# Substitutions in an antibody against a YwqK family antitoxin

The target was a bacterial toxin-antitoxin system YwqK family antitoxin: MGAEEFGGDGVHVERHRDGSVRARGPVLDGKPEGYWEWFRLDGTKLRSGHFTDGEPVGEWATYDRQGRLYKTTQR

The starting antibody Fv, with heavy and light chains each numbered sequentially, was: VH: QITLKESGPTLVKPTQTLTLTCTVSGFSVTYYSVHWIRQPPGKALEWLGVILLKGRTSYNAAFMSRLTITKDNSKNQVVLTMNNMDPVDTATYYCARLYPLYFALDYWGQGTLVTVSS VL: DIQMTQSPSSLSASVGDRVTITCKASQDVLNILAWYQQKPGKAPKLLIYDAEELHTGVPDRFSGSGYGTDFTFTISSLQPEDIATYFCQQGFNYPYTFGQGTKLEIK

Backbone model:
């Protein structure tokens, strides 16, 4: 994972050790781009936010285990 | 195959400016940000700052008045400049790569000890 | 700034022992918490990210847990090569901050 740049354009998925989705989002020009989501082992959404040119931008959100907005951070 | 290496002077006199260069291979500084961290002998790690992919910087407020981080994408280098060095700034200085999906420093350079003394 | 406080500051244990180190954040950092191993004279090595995810190549005897402000790092069966100082680090907000470290020694 950490030894390689992100793959080609399109949706990239990273997984927990058990194979469930940990993070997913678009890649453009070898970098995270657009809207990304992270998930807990139990499948609930953990956090979301946007990248532009591989940098976090805008409002980032975290969610409690009931799917409710917990906290926001401005990037 | 991913490597980061800090280079620069190992001895600096008080009031002088320190310049350290982090040279990376196995990845491009256009894709991953490189952070600077230091560790005084026997003490905790202190995060100094980062230059982000598009050139914006974020500095630890404790150092921001004398700290500058720049990068040269074509040379795959990130440069730390710290003005007005003092003996309390004696530390091992590291550069490290942030993996954006971990929000963690997944690869570190070996570090360079910088001693500040008369 | 978010302060990270580790306990204990030093620890001595025998090969095969279960070792537990704790880290407390002064503010909620969710699960954006990493653990590093640093051997004498060497750079830190990332072991765990997102509180519980093992970095590539890290042995299964290492584990982490926690959420919010209270985090635990465990070595299930201590090995001789685990002599090191261990640090937690929050990646939630700049400046990134580290715990003061736990020096682990083998009896």
């Amino acid at each position: 994972m950490g030894a390689e740049e992100f793959g080609g354009d399109g949706v990239h998925v990273e997984r927990h050790r058990d194979g469930s989705v940990r993070a997913r989002g678009p890649v453009l020009d070898g970098k995270p781009e657009g809207y990304w989501e992270w998930f807990r082992l139990d499948g609930t959404k953990l956090r979301s936010g946007h990248f532009t040119d591989g940098e976090p931008v805008g409002e980032w959100a975290t969610y409690d285990r009931q799917g409710r907005l917990y906290k926001t951070t401005q990037r | 195959q991913i490597t980061l290496k800090e280079s620069g002077p190992t001895l600096v006199k008080p009031t002088q400016t320190l310049t350290l260069t982090c040279t990376v291979s196995g990845f491009s500084v256009t894709y991953y940000s490189v952070h600077w961290i230091r560790q005084p002998p026997g003490k905790a790690l202190e995060w100094l700052g980062v230059i982000l992919l598009k050139g914006r910087t974020s500095y630890n407020a404790a150092f921001m008045s004398r700290l500058t981080i720049t990068k040269d994408n074509s040379k795959n280098q990130v440069v730390l400049t710290m003005n007005n060095m003092d003996p309390v700034d004696t530390a091992t200085y590291y550069c490290a790569r942030l993996y954006p999906l971990y929000f963690a420093l997944d690869y570190w350079g070996q570090g360079t000890l910088v001693t500040v003394s008369s | 700034d978010i302060q990270m406080t580790q306990s204990p500051s030093s620890l001595s244990a025998s090969v095969g022992d279960r070792v537990t180190i704790t880290c407390k954040a002064s503010q909620d950092v969710l699960n954006i918490l990493a653990w590093y191993q640093q051997k004498p004279g060497k750079a830190p090595k990332l072991l765990i990210y997102d509180a519980e995810e093992l970095h590539t190549g890290v042995p299964d005897r290492f584990s982490g847990s926690g959420y919010g402000t209270d985090f635990t790092f465990t070595i299930s069966s201590l090995q001789p090569e685990d002599i090191a100082t261990y640090f937690c680090q929050q990646g939630f907000n700049y400046p990134y901050t580290f715990g003061q470290g736990t020096k682990l020694e083998i009896k």

All structures and binding changes described here were predicted by computation, not observed in experiments.

Candidate 1 changed light D to W at position 50 and light E to V at position 52. The aspartate had formed salt bridges with target R22 and R47, while the glutamate only grazed target L41. With these substitutions, the antibody was predicted to bind far worse than the starting design, which remained the incumbent. No reliable bound structure emerged, though losing an acid between arginines was a plausible cost.

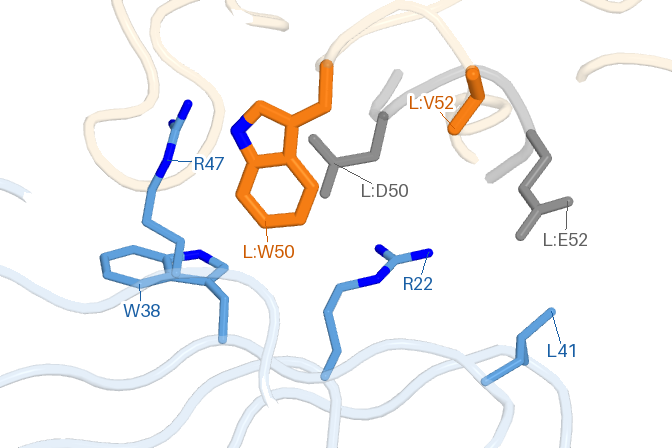
Light D to W at position 50 and E to V at position 52 near target R22, L41 and R47, with old side chains gray, new ones orange and target residues blue. These views use one predicted model apiece and draw its polar contacts as dashes; the description keeps to bonds found in a majority of the models.

Candidate 2 changed heavy L to Y at position 101 and light F to Q at position 92. The leucine had nestled among target F6, E14, W36, W38 and F51, and the phenylalanine against target K71. Computed affinity fell relative to the incumbent. The glutamine hydrogen-bonded to target T73. The tyrosine kept the aromatic contacts but lost a backbone hydrogen bond to target R22, and nearby heavy Y99 lost packing, suggesting crowding.

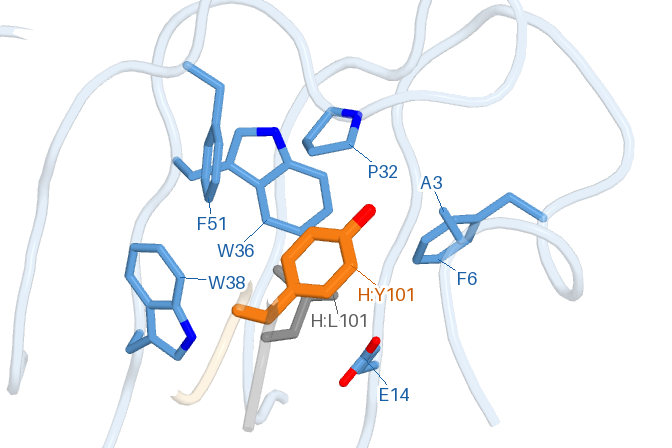
Heavy L to Y at position 101 among target F6, W36, W38 and F51.

Candidate 3 changed heavy Y to K at position 102, a CDR-H3 residue that had rested on target R22. The mutant was expected to bind far more avidly and became the incumbent. The lysine hardly reached that arginine, while heavy G26 gained a backbone hydrogen bond with target E4. These contacts did not explain so large a gain.

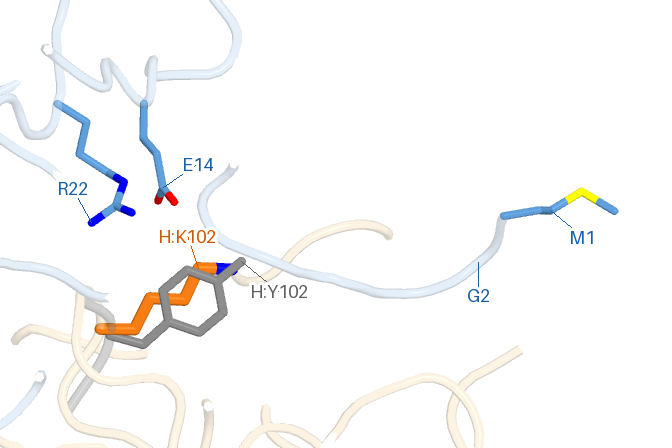
Heavy Y to K at position 102 near target E14 and R22.

Candidate 4 changed heavy Y to K at position 31 and light D to H at position 28. The tyrosine had touched target E5, G30 and K31, and the aspartate had paired with target K71. Predicted affinity went down. The new lysine formed a salt bridge with target D29, but the histidine merely leaned on target K71. Losing that light-chain charge pair may have outweighed the new one.

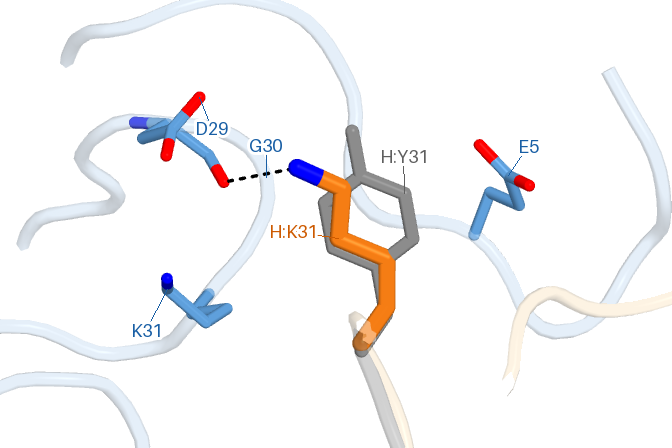
Heavy Y to K at position 31 near target E5, D29, G30 and K31.

Candidate 5 changed light E to Y at position 53 and light F to D at position 92. The glutamate had hydrogen-bonded to target H16, and the phenylalanine had touched target T73. With both substitutions, the antibody was predicted to bind better, and both were carried forward. The tyrosine lay against target H16 and L41, while the aspartate made a salt bridge and backbone hydrogen bond with target R75. Either the added packing or the charge pairing could have helped.

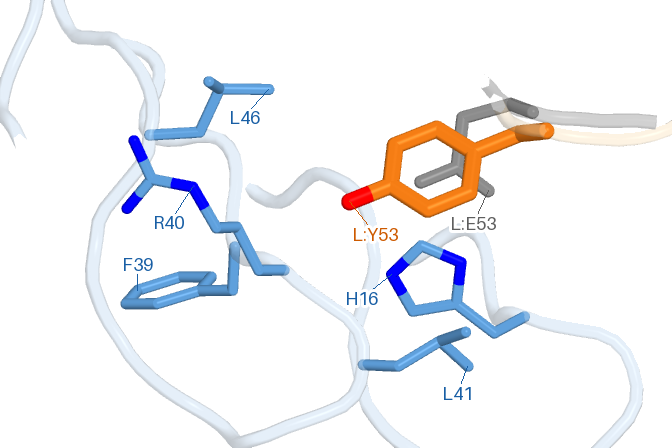
Light E to Y at position 53 near target H16 and L41.

Candidate 6 made three heavy-chain substitutions: Y to K at position 31, L to I at position 53 and P to V at position 100. The tyrosine had touched target G30 and K31, the leucine target G54 and E55, and the proline target F6 and F51. Modelled affinity rose, and all three joined the incumbent. The lysine paired with target D29 despite the like charge of nearby target K31. The isoleucine added packing with target K31, and the valine met target F51 and P56. A closer fit to these loops probably helped, though no substitution could be credited alone.

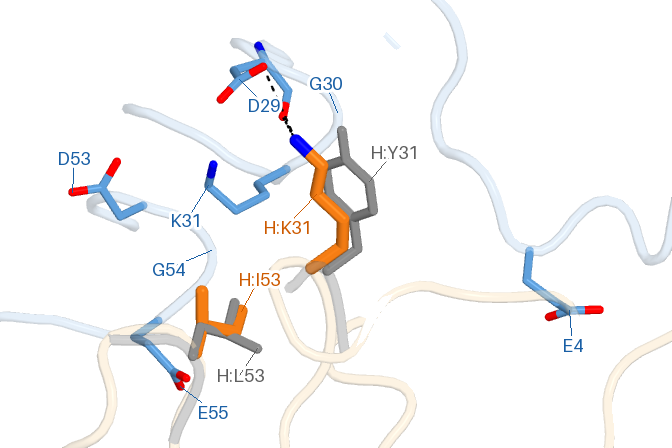
Heavy L to I at position 53 and Y to K at position 31 near target D29, K31, G54 and E55.

Candidate 7 changed only light D to W at position 50, where the aspartate had formed a salt bridge with target R47. The mutant was expected to bind less avidly than the incumbent. The tryptophan lay against target W38, L46 and R47, while heavy L101 and F103 lost their packing with target W38. The bulky ring apparently compensated for neither the missing charge nor the disturbed neighbours.

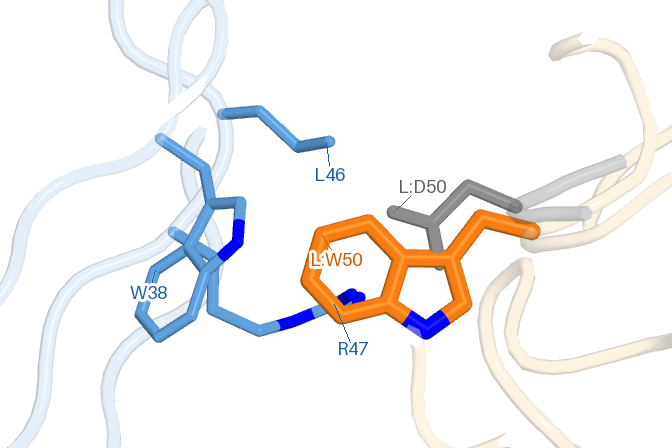
Light D to W at position 50 near target W38, L46 and R47.

Candidate 8 changed heavy I to P at position 53 and light D to N at position 92. The isoleucine had contacted target K31, G54 and E55, and the aspartate had paired with target R75. Predicted affinity stayed about the same, so the incumbent stood. Proline lost a backbone hydrogen bond to target E55, but heavy R56 gained a salt bridge there, perhaps compensating. The asparagine still held target R75 through hydrogen bonds.

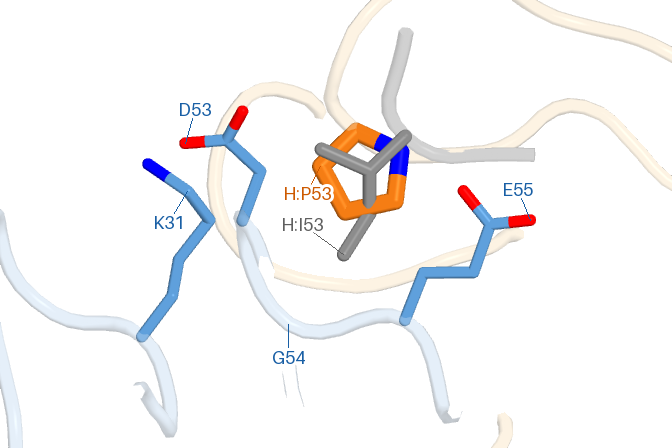
Heavy I to P at position 53 near target K31, G54 and E55.

Candidate 9 changed light E to V at position 52, removing a salt bridge with target R65. With this substitution, the antibody was predicted to bind about equally well, and the incumbent stayed. The valine found no lasting partner, suggesting that the bridge had contributed little.

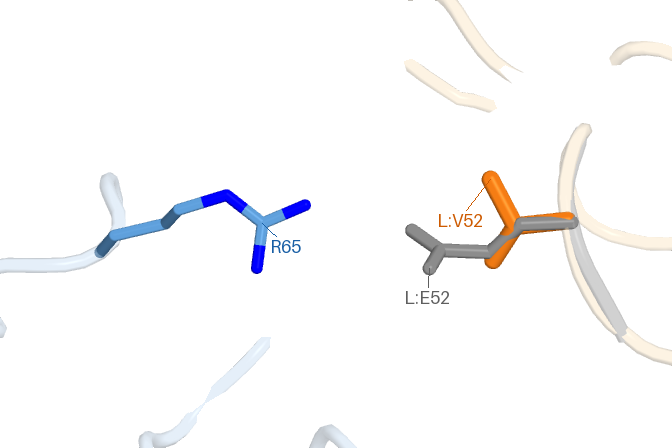
Light E to V at position 52 near target R65.

Candidate 10 changed heavy K to I at position 54 and heavy L to W at position 101. The lysine had touched target D53, and the leucine had occupied the target's aromatic cluster. Computed affinity fell sharply. The isoleucine kept the lysine's contact, but the tryptophan lost packing with target E14 and the backbone hydrogen bond to target R22. An oversized ring seemed the likelier cause.

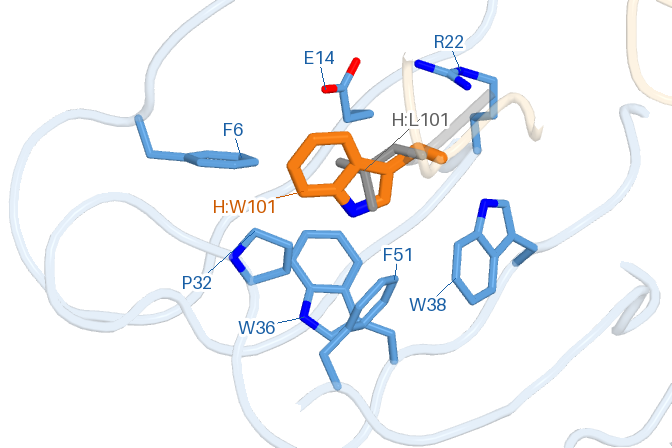
Heavy L to W at position 101 among target F6, E14, R22, W36 and W38.

Candidate 11 changed light L to I at position 54, a CDR-L2 residue lying against target R17. The mutant was expected to bind much as the incumbent did and was not kept. Isoleucine preserved the contact, presumably because it matched leucine in size and hydrophobicity.

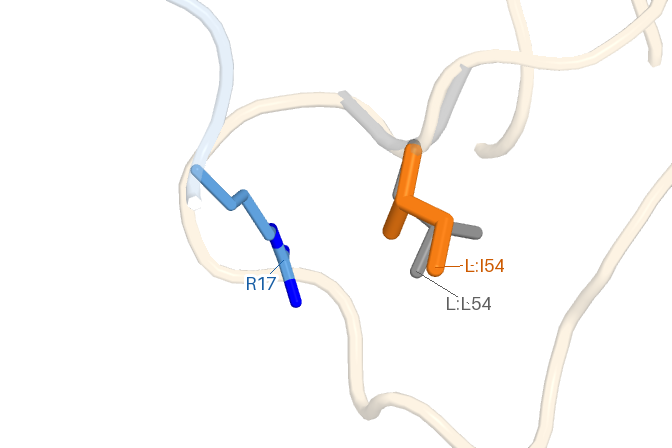
Light L to I at position 54 beside target R17.

Candidate 12 changed heavy Y to F at position 99. The tyrosine had sat against target F6 and E14, hydrogen-bonding to the latter. Predicted affinity went down. Phenylalanine touched target E4 and F6 but lacked the hydroxyl needed for that bond. This probably explained the decline, which new contacts with target E4 elsewhere did not offset.

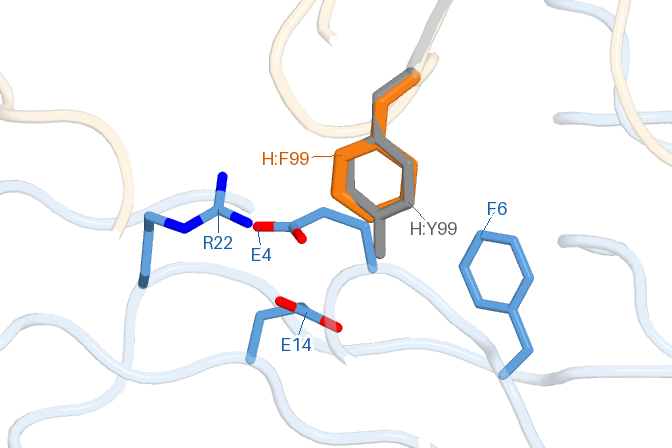
Heavy Y to F at position 99 near target E4, F6 and E14.

Candidate 13 changed heavy F to G at position 103 and light L to A at position 30. The phenylalanine had pressed against target W38, R47 and W60, and the leucine against target T62, Y70 and K71. With both trimmed, the antibody was predicted to bind worse. Glycine made no persistent contact, and alanine no longer reached target K71. Lost packing at either site could have been responsible.

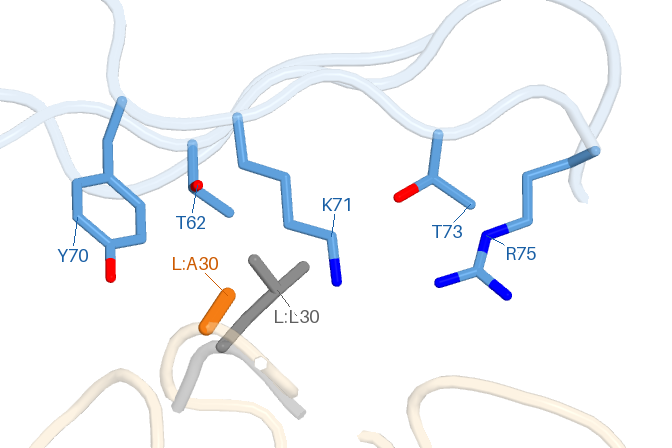
Light L to A at position 30 near target T62, Y70 and K71.

Candidate 14 changed heavy L to Y at position 101, light Y to L at position 49 and light D to W at position 50. The old residues had engaged the target's aromatic cluster, R22 and R47, respectively. Modelled affinity fell far below the incumbent's. The new tyrosine hydrogen-bonded to target E14 but lost the backbone bonds to target R22 and W38. Light L49 had no steady partner, and the tryptophan traded a salt bridge for packing. These losses likely accumulated.

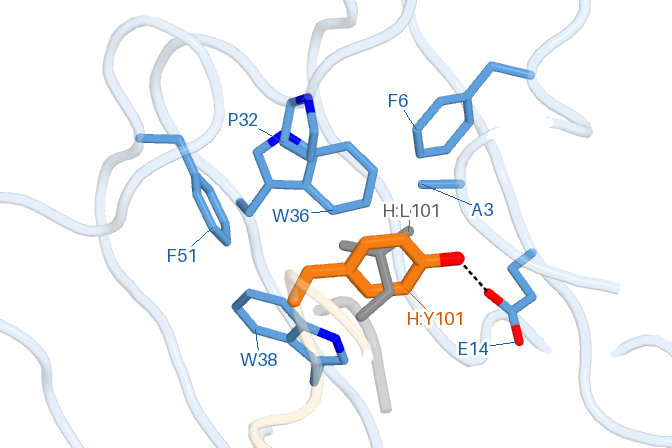
Heavy L to Y at position 101 among target F6, E14, W36, W38 and F51.

Candidate 15 changed heavy K to M at position 102 and light D to F at position 28. The lysine had rested on target R22, while the aspartate had hydrogen-bonded to target Y70 and paired with target K71. The mutant was expected to bind less avidly. Methionine only brushed the arginine, and phenylalanine kept just the packing with target Y70. As in candidate 4, losing the light-chain acid may have hurt, but neither candidate isolated it.

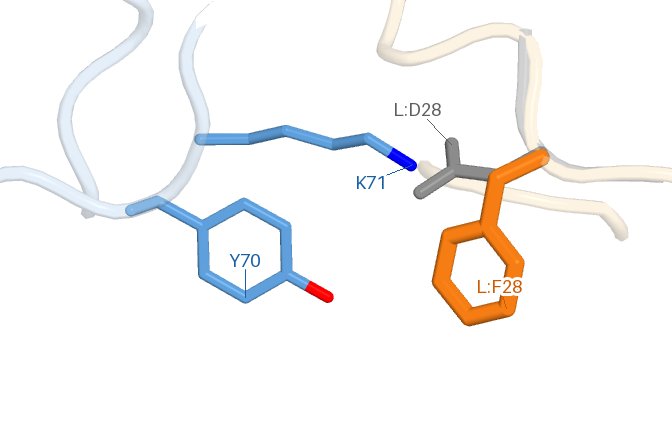
Light D to F at position 28 near target Y70 and K71.

Candidate 16 changed heavy R to E at position 97 and heavy L to G at position 101. The arginine had formed a salt bridge with target E4, and the leucine had filled the aromatic cluster. Predicted affinity went down steeply. The complex could not be modelled with confidence, so charge repulsion and an emptied hydrophobic site remained only possible explanations.

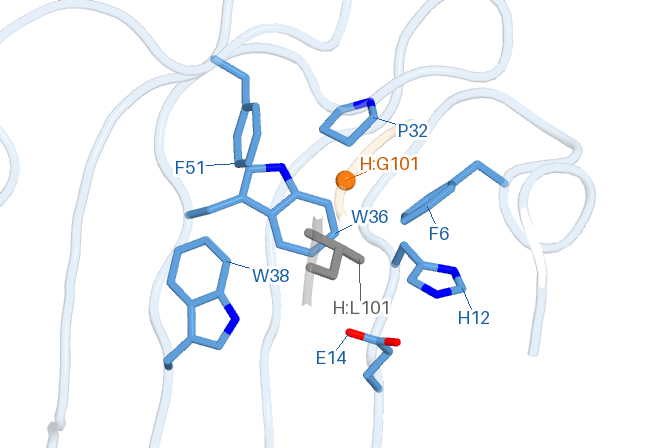
Heavy L to G at position 101 among target F6, W36, W38 and F51.

The best design was candidate 6, predicted to bind far better than the start. It carried heavy K31, I53, V100 and K102 together with light Y53 and D92: VH: QITLKESGPTLVKPTQTLTLTCTVSGFSVTKYSVHWIRQPPGKALEWLGVILIKGRTSYNAAFMSRLTITKDNSKNQVVLTMNNMDPVDTATYYCARLYVLKFALDYWGQGTLVTVSS VL: DIQMTQSPSSLSASVGDRVTITCKASQDVLNILAWYQQKPGKAPKLLIYDAEYLHTGVPDRFSGSGYGTDFTFTISSLQPEDIATYFCQQGDNYPYTFGQGTKLEIK

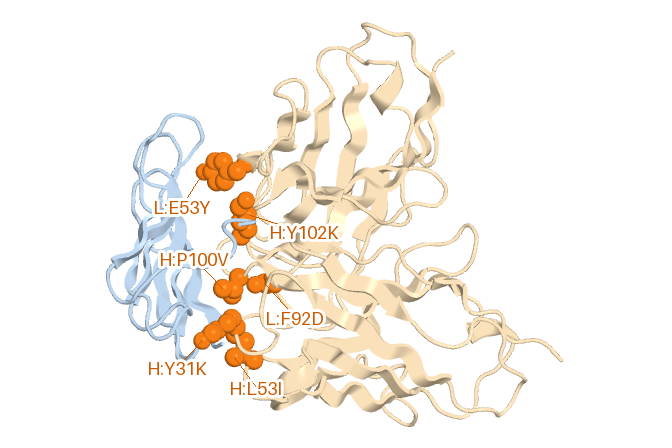
The final complex, with the target pale blue, the antibody pale orange and side chains that differ from the start as orange spheres.

Against this target, the predictions favored a closely fitted CDR-H3: leucine at heavy 101 among the target's aromatic rings, a hydrogen-bonding tyrosine at heavy 99 and probably a large hydrophobic side chain at heavy 103. Lysine was strongly preferred to tyrosine at heavy 102, for unclear reasons.

Around that core, they favored an acid at light 50 facing target R47 and, less certainly, one at light 28 facing target K71. Light Y53 and D92 were favored as a pair, and heavy K31, I53 and V100 as a group. Light 52 and 54 tolerated the substitutions tried. The predictions argued against aromatic rings or glycine at heavy 101, tryptophan at light 50, removing the hydroxyl at heavy 99, and trimming heavy 103 and light 30 together.